The target is an RNA-binding protein from Actinomycetes, possibly a single domain of it.

Target sequence: MVSRLVSDRGWNESVTSARVFAQWARLVGEDVAEHAQPVALKDGELTVRASSTAWATQLRLLQGKLLHKIAAGVGNGVVKRMRIQGPTAPSWRKGPRHVPGRGPRDTYG

Starting nanobody sequence: QVQLVETGGGLVQPGGSLRLSCTASGFTFDYSVWTWYRQAPGKQRELVAVIDYNGKQKNYTDSVRGRFTISRDNTKNMVYLQMNSLKPEDTAVYYCNVGLNDSWGQGTQVTVSS

Every structure and change in binding described here is a computer prediction, not a lab measurement.

## Mutant 1: position 52

Would p.Asp52Met be expected to bind less well than its parent, the starting nanobody?

Result: Yes, far less well. Asp52, in the binder's CDR2 loop, rests against target Leu61, and with methionine the complex cannot be modelled reliably. A hydrophobic side chain seems a natural partner for leucine, but this one may be too long for the space.

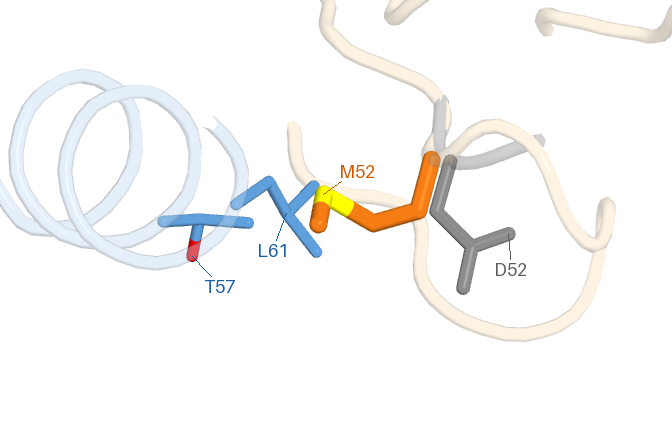
The p.Asp52Met swap laid onto the parent's pose, with the old side chain in gray, the new one in orange, and target Thr57 and Leu61 in blue. Throughout, dashed lines are the polar contacts of just the one model drawn; only those that persist from model to model count as bonds in the text.

## Mutant 2: asparagine at 100

Does p.Leu100Asn weaken the predicted interaction?

Result: Yes, severely. Leu100, in the binder's CDR3 loop, nestles among target Val32, Trp55, Gln58 and Leu62. Asparagine leaves no dependable binding pose, probably because its polar amide is costly to bury in this largely hydrophobic patch.

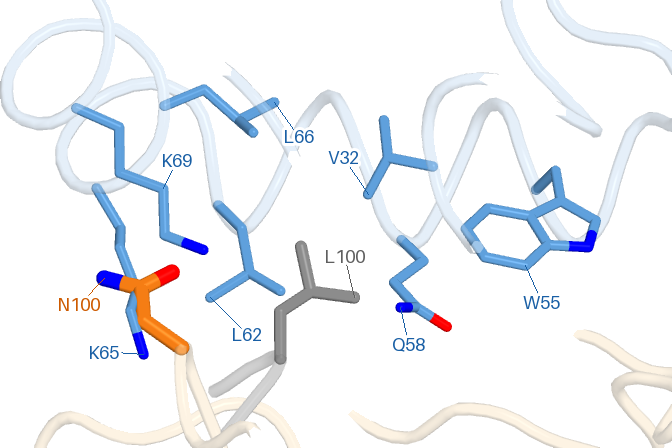
The p.Leu100Asn swap on the parent's pose, with target Val32, Trp55, Gln58 and Leu62.

## Mutant 3: glutamine at 100

Which way does predicted binding move with p.Leu100Gln?

Result: Sharply downward. Glutamine reaches further than asparagine, yet the binder again has no settled placement. Extra length apparently cannot replace leucine's nonpolar surface.

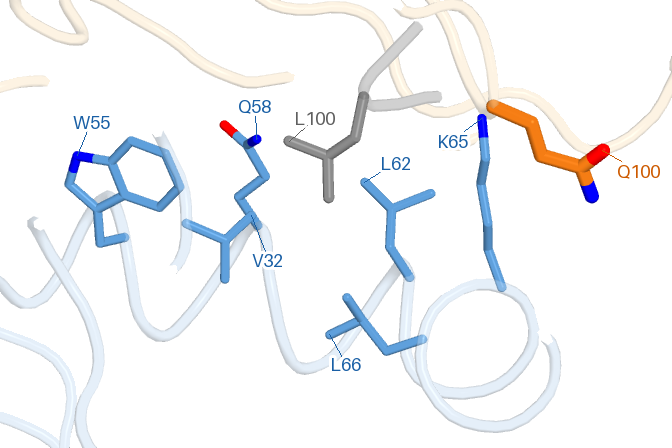
The p.Leu100Gln swap on the parent's pose, among target Val32, Trp55, Gln58 and Leu62.

## Mutant 4: positions 99 and 100

Is p.Gly99Gln with p.Leu100His worth synthesizing for tighter binding?

Result: No, it is predicted to bind much worse. In the parent, the backbone of Gly99 hydrogen-bonds to target Lys65, right beside the packed Leu100. The mutant has no convincing pose, and either the lost glycine flexibility or the polar histidine ring could be responsible.

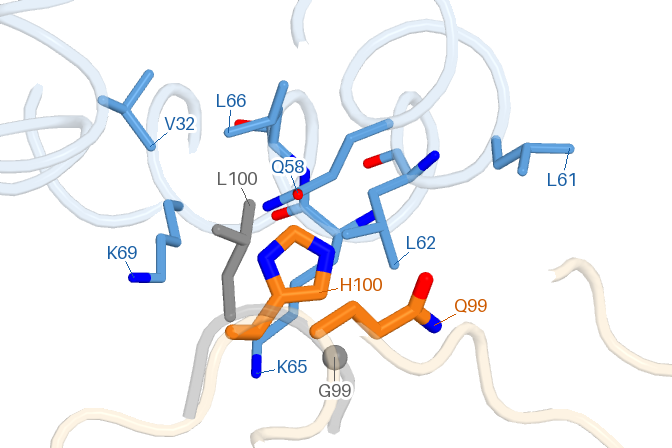
The p.Gly99Gln and p.Leu100His swaps on the parent's pose, with target Val32, Leu62 and Lys65.

## Mutant 5: positions 57, 99, 100 and 102

Is the combination of p.Gln57Ile, p.Gly99Tyr, p.Leu100Asn and p.Asp102Asn an upgrade?

Result: No, a large predicted downgrade. In the parent, Gln57 only grazes target Leu61, and Asp102 only grazes target Lys69. The mutant cannot be placed reliably, and p.Leu100Asn, already damaging alone, may be enough to explain that.

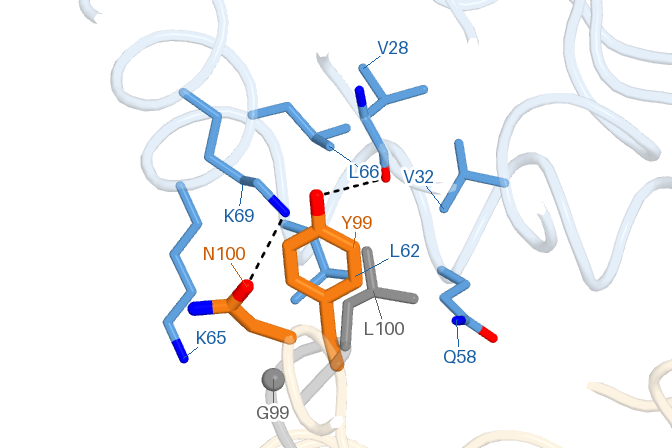
The p.Gly99Tyr and p.Leu100Asn swaps with target Val32, Gln58, Leu62 and Lys65.

## Mutant 6: position 32

Better, worse or tie: how is p.Ser32Pro predicted to fare?

Result: Better. Neither serine nor proline at this binder position makes a lasting contact with the target, so the contacts do not explain the gain. Proline restricts the backbone and might hold the CDR1 loop in a useful shape. This mutant becomes the parent.

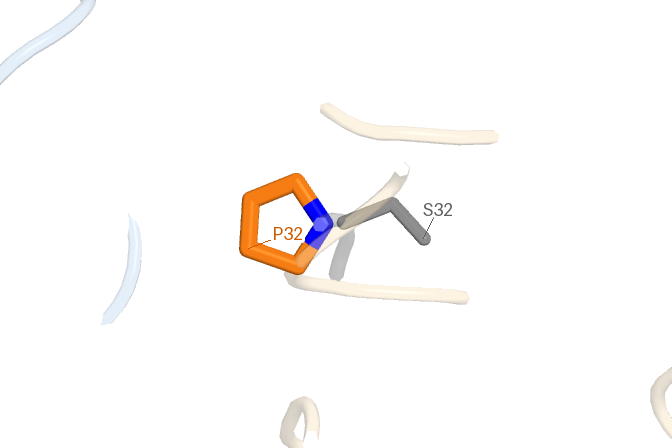
The p.Ser32Pro swap, with no target residue near enough to draw.

## Mutant 7: isoleucine at 100

Would p.Leu100Ile be expected to bind less well than the new parent?

Result: Yes, less well. In this parent, Leu100 meets target Val32, Gln58, Leu62 and Leu66, whereas isoleucine lies against target Lys65, Leu66 and Lys69. Isoleucine is similarly hydrophobic but branches closer to the backbone, which suggests that shape matters here too.

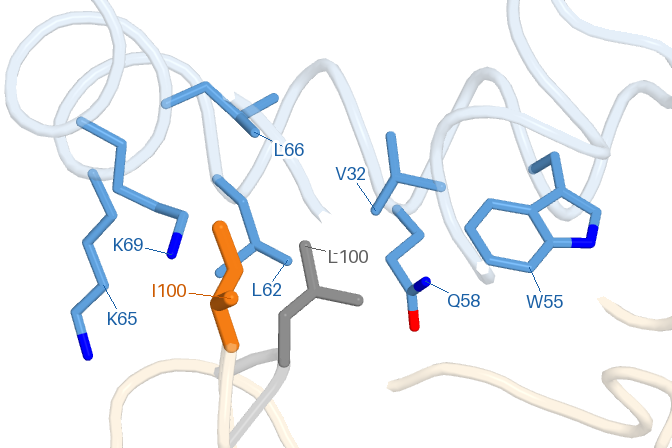
The p.Leu100Ile swap with target Val32, Leu62, Lys65, Leu66 and Lys69.

## Mutant 8: positions 50 and 51

Do p.Val50Pro and p.Ile51Tyr together weaken the modelled interaction?

Result: Yes, greatly. Binder Val50 sits against target Thr57 and Gln58, while its neighbor Ile51 has no consistent target contact. No trustworthy pose remains after the swaps. Proline may distort the strand, or tyrosine may crowd the nanobody's own fold.

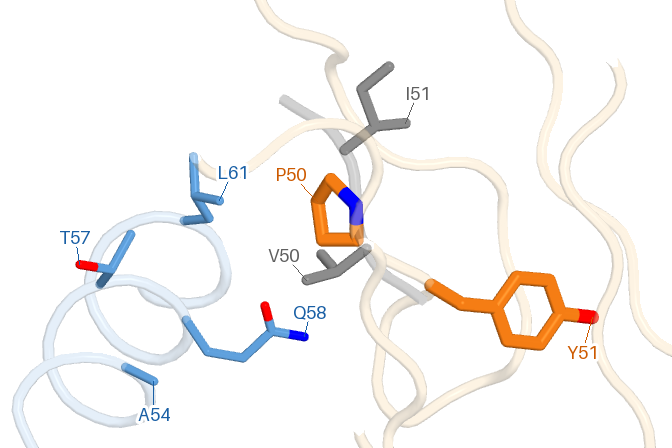
The p.Val50Pro and p.Ile51Tyr swaps with target Ala54, Thr57, Gln58 and Leu61.

## Mutant 9: positions 57 and 101

In which direction do p.Gln57Glu and p.Asn101Ser move predicted binding?

Result: Upward. Where binder Gln57 only brushes target Leu61, glutamate settles against target Thr57. Binder position 101 hardly reaches target Lys65 before or after. The new packing is a plausible cause, though neither swap is tested alone. Both carry forward.

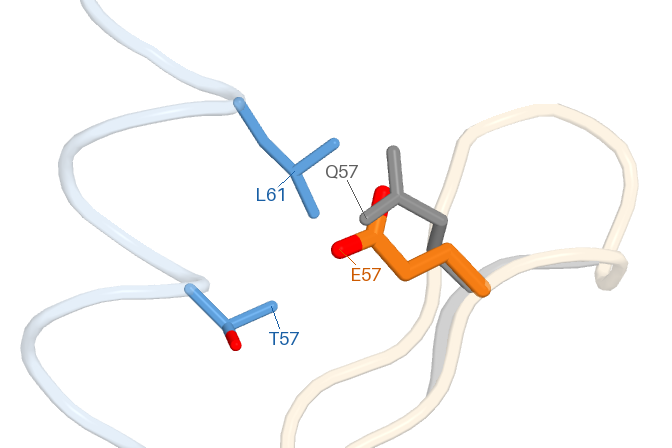
The p.Gln57Glu swap with target Thr57 and Leu61.

## Mutant 10: aspartate at 101

If the goal is tighter binding, is p.Ser101Asp worth making?

Result: Probably not, as predicted binding looks unchanged. Aspartate could in principle pair with the positive charge of target Lys65, but like serine it only skims that residue. The parent keeps Ser101.

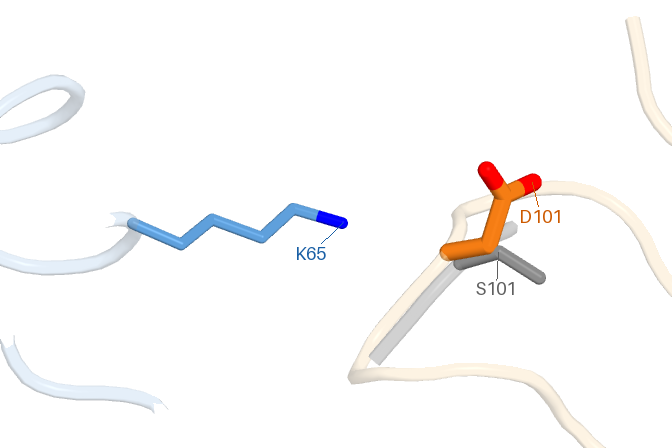
The p.Ser101Asp swap beside target Lys65.

## Mutant 11: positions 29, 52, 54 and 56

Do p.Phe29Pro, p.Asp52Asn, p.Asn54Ser and p.Lys56Ser add up to an upgrade?

Result: Yes, a predicted upgrade. Binder Asn52 keeps aspartate's contact with target Leu61, with a similar size and no charge, which may suit a hydrophobic neighbor. The other three positions make no stable target contact before or after, so the source of the gain is unclear. All four swaps join the parent.

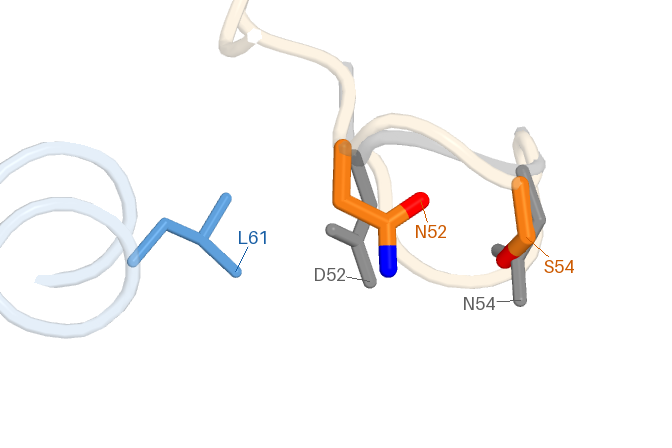
The p.Asp52Asn and p.Asn54Ser swaps with target Leu61.

## Mutant 12: isoleucine in a new background

Is p.Leu100Ile better, worse or a tie on this updated parent?

Result: Worse, by a wide predicted margin. Isoleucine keeps leucine's contacts with target Val32 and Leu62 and its backbone hydrogen bond to target Lys65, but trades target Trp55 and Gln58 for Leu66. Binder Gly99 also loses its backbone bond to that lysine, so the different branching seems to disturb the surrounding loop.

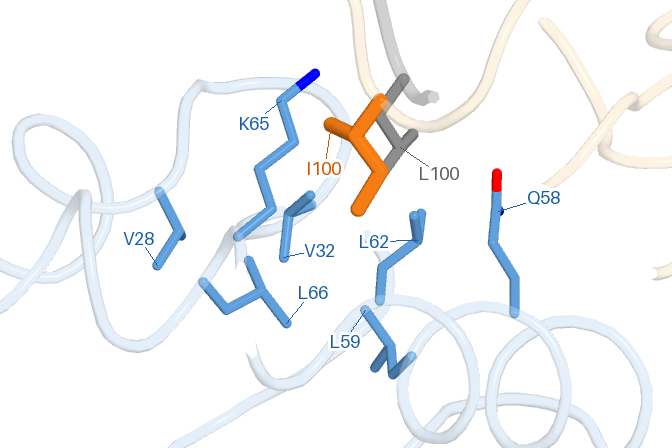
The p.Leu100Ile swap with target Val32, Gln58, Leu62, Lys65 and Leu66.

## Mutant 13: positions 52, 59, 99 and 100

Would a mutant with p.Asn52Ser, p.Asn59Thr, p.Gly99Ala and p.Leu100Arg be expected to bind less well than the parent?

Result: Yes, much less well. In the parent, Asn59 hydrogen-bonds to target Thr53 and Thr57 and touches target Ala54. This mutant alters that site while putting a charge where Leu100 meets the hydrophobic patch, and no credible complex emerges. The blame cannot be pinned on one swap.

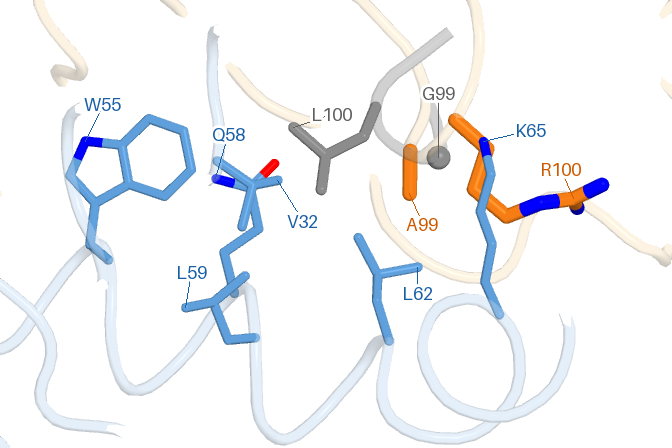
The p.Gly99Ala and p.Leu100Arg swaps on the parent's pose, with target Val32, Trp55, Leu62 and Lys65.

## Mutant 14: positions 35 and 101

Does pairing p.Thr35Ser with p.Ser101Thr weaken the interaction?

Result: No, the predicted interaction is essentially unaffected. Binder Ser35 hydrogen-bonds to target Gln58 where threonine leans on it, and binder Thr101 stays at the fringe of target Lys65. Binder Leu47 gains contact with target Gln58, while binder Leu100 loses target Val32. These shifts may cancel, and the parent stays as it is.

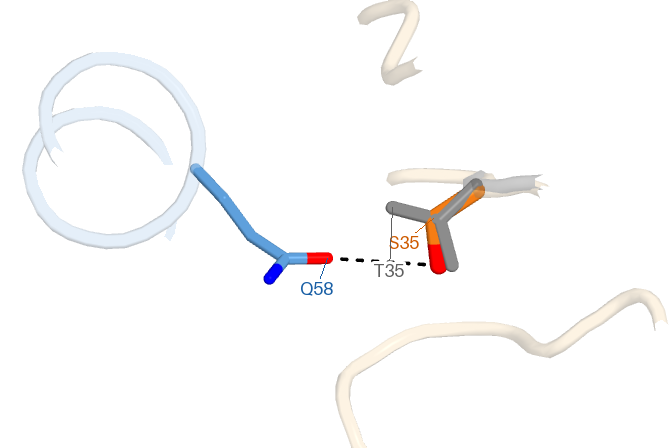
The p.Thr35Ser swap beside target Gln58.

## Mutant 15: alanine at 100

Where does p.Leu100Ala take predicted binding?

Result: Steeply downward. Alanine is nonpolar, but the mutant finds no well-defined pose. A lone methyl group is probably too small to fill leucine's space among target Val32, Trp55, Gln58 and Leu62.

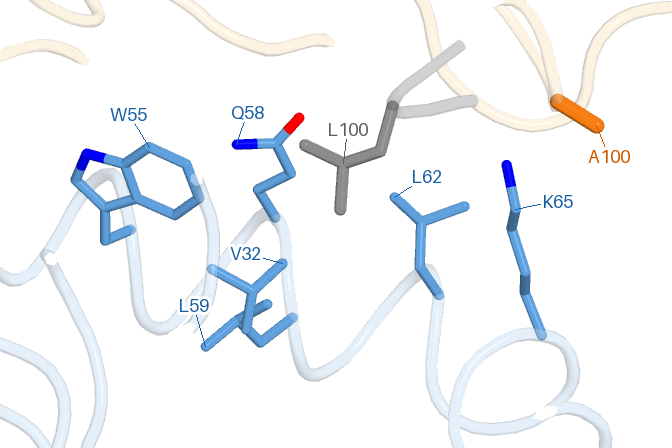
The p.Leu100Ala swap on the parent's pose, with target Val32, Trp55, Gln58 and Leu62.

## Mutant 16: positions 51, 59, 100 and 101

Is a mutant carrying p.Ile51Phe, p.Asn59Pro, p.Leu100Gln and p.Ser101Val worth synthesizing for tighter binding?

Result: No, it is expected to bind far worse. Its placement on the target is uncertain. Glutamine at binder position 100 is already harmful alone in the starting design, and proline cannot supply the side-chain hydrogen bonds of binder Asn59. These are likelier causes than the swaps at 51 and 101, which have little or no target contact in the parent.

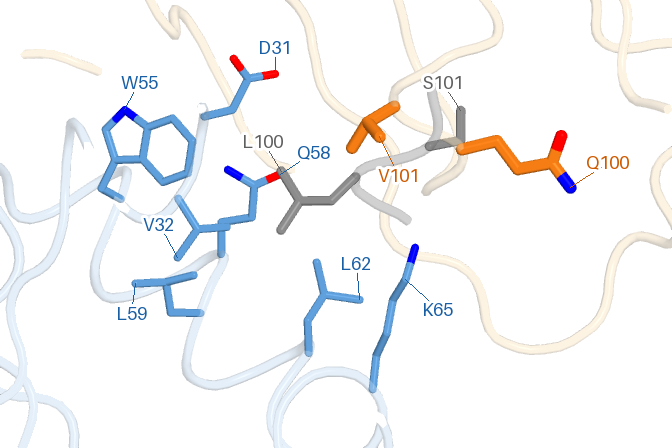
The p.Leu100Gln and p.Ser101Val swaps on the parent's pose, with target Val32, Trp55, Leu62 and Lys65.

## Mutant 17: positions 31, 33, 52 and 101

Is the set of p.Tyr31Phe, p.Val33Thr, p.Asn52Ser and p.Ser101Thr an upgrade?

Result: No, a major predicted downgrade. Binder Tyr31 lies against target Leu62, Gly64 and Lys65, contacts that phenylalanine does not hold. Binder Thr33 still meets target Leu61 and Leu62, but brings a hydroxyl to that greasy surface, and positions 52 and 101 keep their contacts. Binder Leu100 also loses target Trp55. Together these changes appear to outweigh a new salt bridge between binder Arg45 and target Asp31.

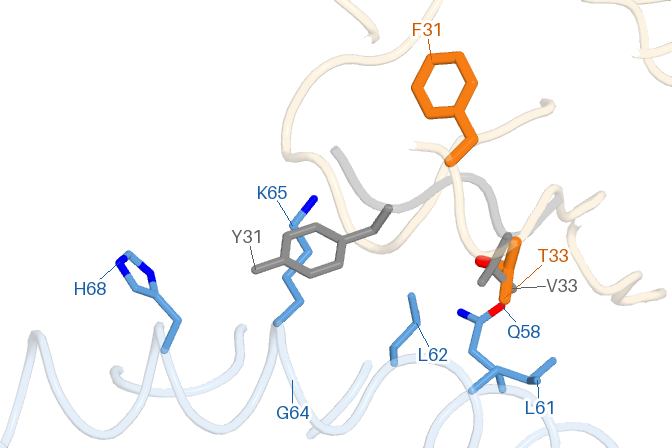
The p.Tyr31Phe and p.Val33Thr swaps with target Leu61, Leu62, Gly64 and Lys65.

## Mutant 18: glycine at 33

Which tag fits p.Val33Gly: better, worse or tie?

Result: Worse, with a large predicted loss. Without a side chain, glycine gives up valine's packing against target Leu61 and Leu62. The effect seems to spread: binder Asn59 loses a hydrogen bond to target Thr53, binder Gly99 loses its bond to target Lys65, and binder Leu100 leaves target Trp55. New contacts from binder Thr35 and Leu47 to target Gln58 do not make up the difference.

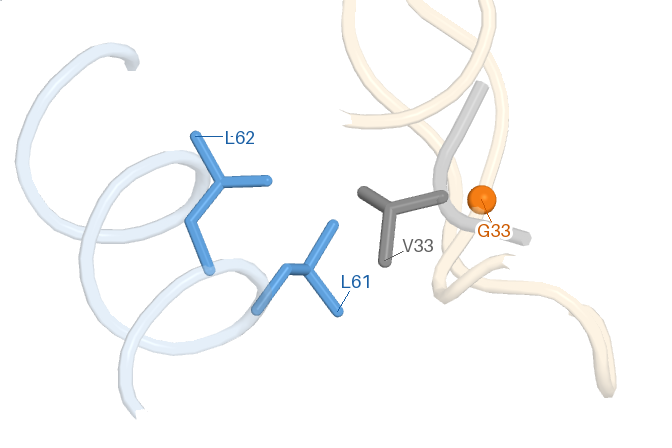
The p.Val33Gly swap with target Leu61 and Leu62.

## What this target wants

The best design is mutant 11, which is predicted to bind far better than the starting nanobody and has a confidently modelled interface. It carries p.Phe29Pro, p.Ser32Pro, p.Asp52Asn, p.Asn54Ser, p.Lys56Ser, p.Gln57Glu and p.Asn101Ser, numbered sequentially along the chain as throughout, rather than by an antibody scheme.

Final sequence: QVQLVETGGGLVQPGGSLRLSCTASGFTPDYPVWTWYRQAPGKQRELVAVINYSGSEKNYTDSVRGRFTISRDNTKNMVYLQMNSLKPEDTAVYYCNVGLSDSWGQGTQVTVSS

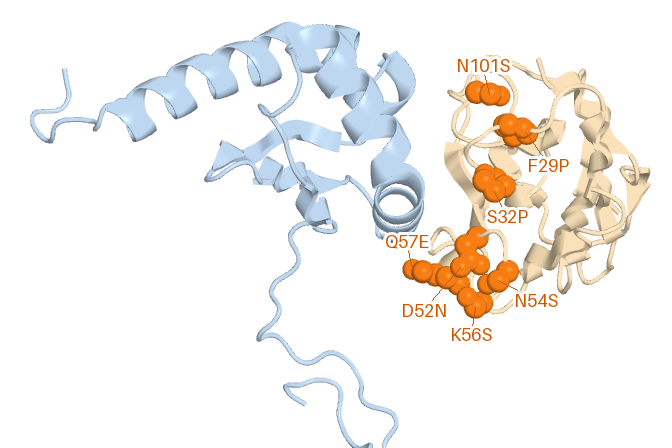
The whole final complex, with the target in pale blue, the binder in pale orange and the side chains that differ from the start as orange spheres.

The predictions favor well-fitted hydrophobic side chains against the target's helices. The clearest cases are binder Leu100, against target Val32, Trp55, Gln58 and Leu62, and binder Val33, against target Leu61 and Leu62. Binder Tyr31, Thr35, Leu47 and Val50 extend the packing, along with a compact Asn52 beside target Leu61 and Glu57 beside target Thr57.

Around that core, the modelled interface uses hydrogen bonds. Binder Asn59 bonds to target Thr53 and Thr57, framework Tyr37 and Arg65 bond to target Gln58 and Thr53 respectively, and the backbone of binder Gly99 and Leu100 holds target Lys65. No single swap isolates the value of these bonds.

The predictions argue against polar, small or differently branched replacements for binder Leu100, against glycine at 33 and against methionine at 52. Prolines at 50 and 59 and larger residues at 99 are suspect too, though they appear only in combinations. Binder positions 35 and 101 tolerate the small polar alternatives tried. The favored designs keep the hydrophobic core intact and adjust the loop residues around it.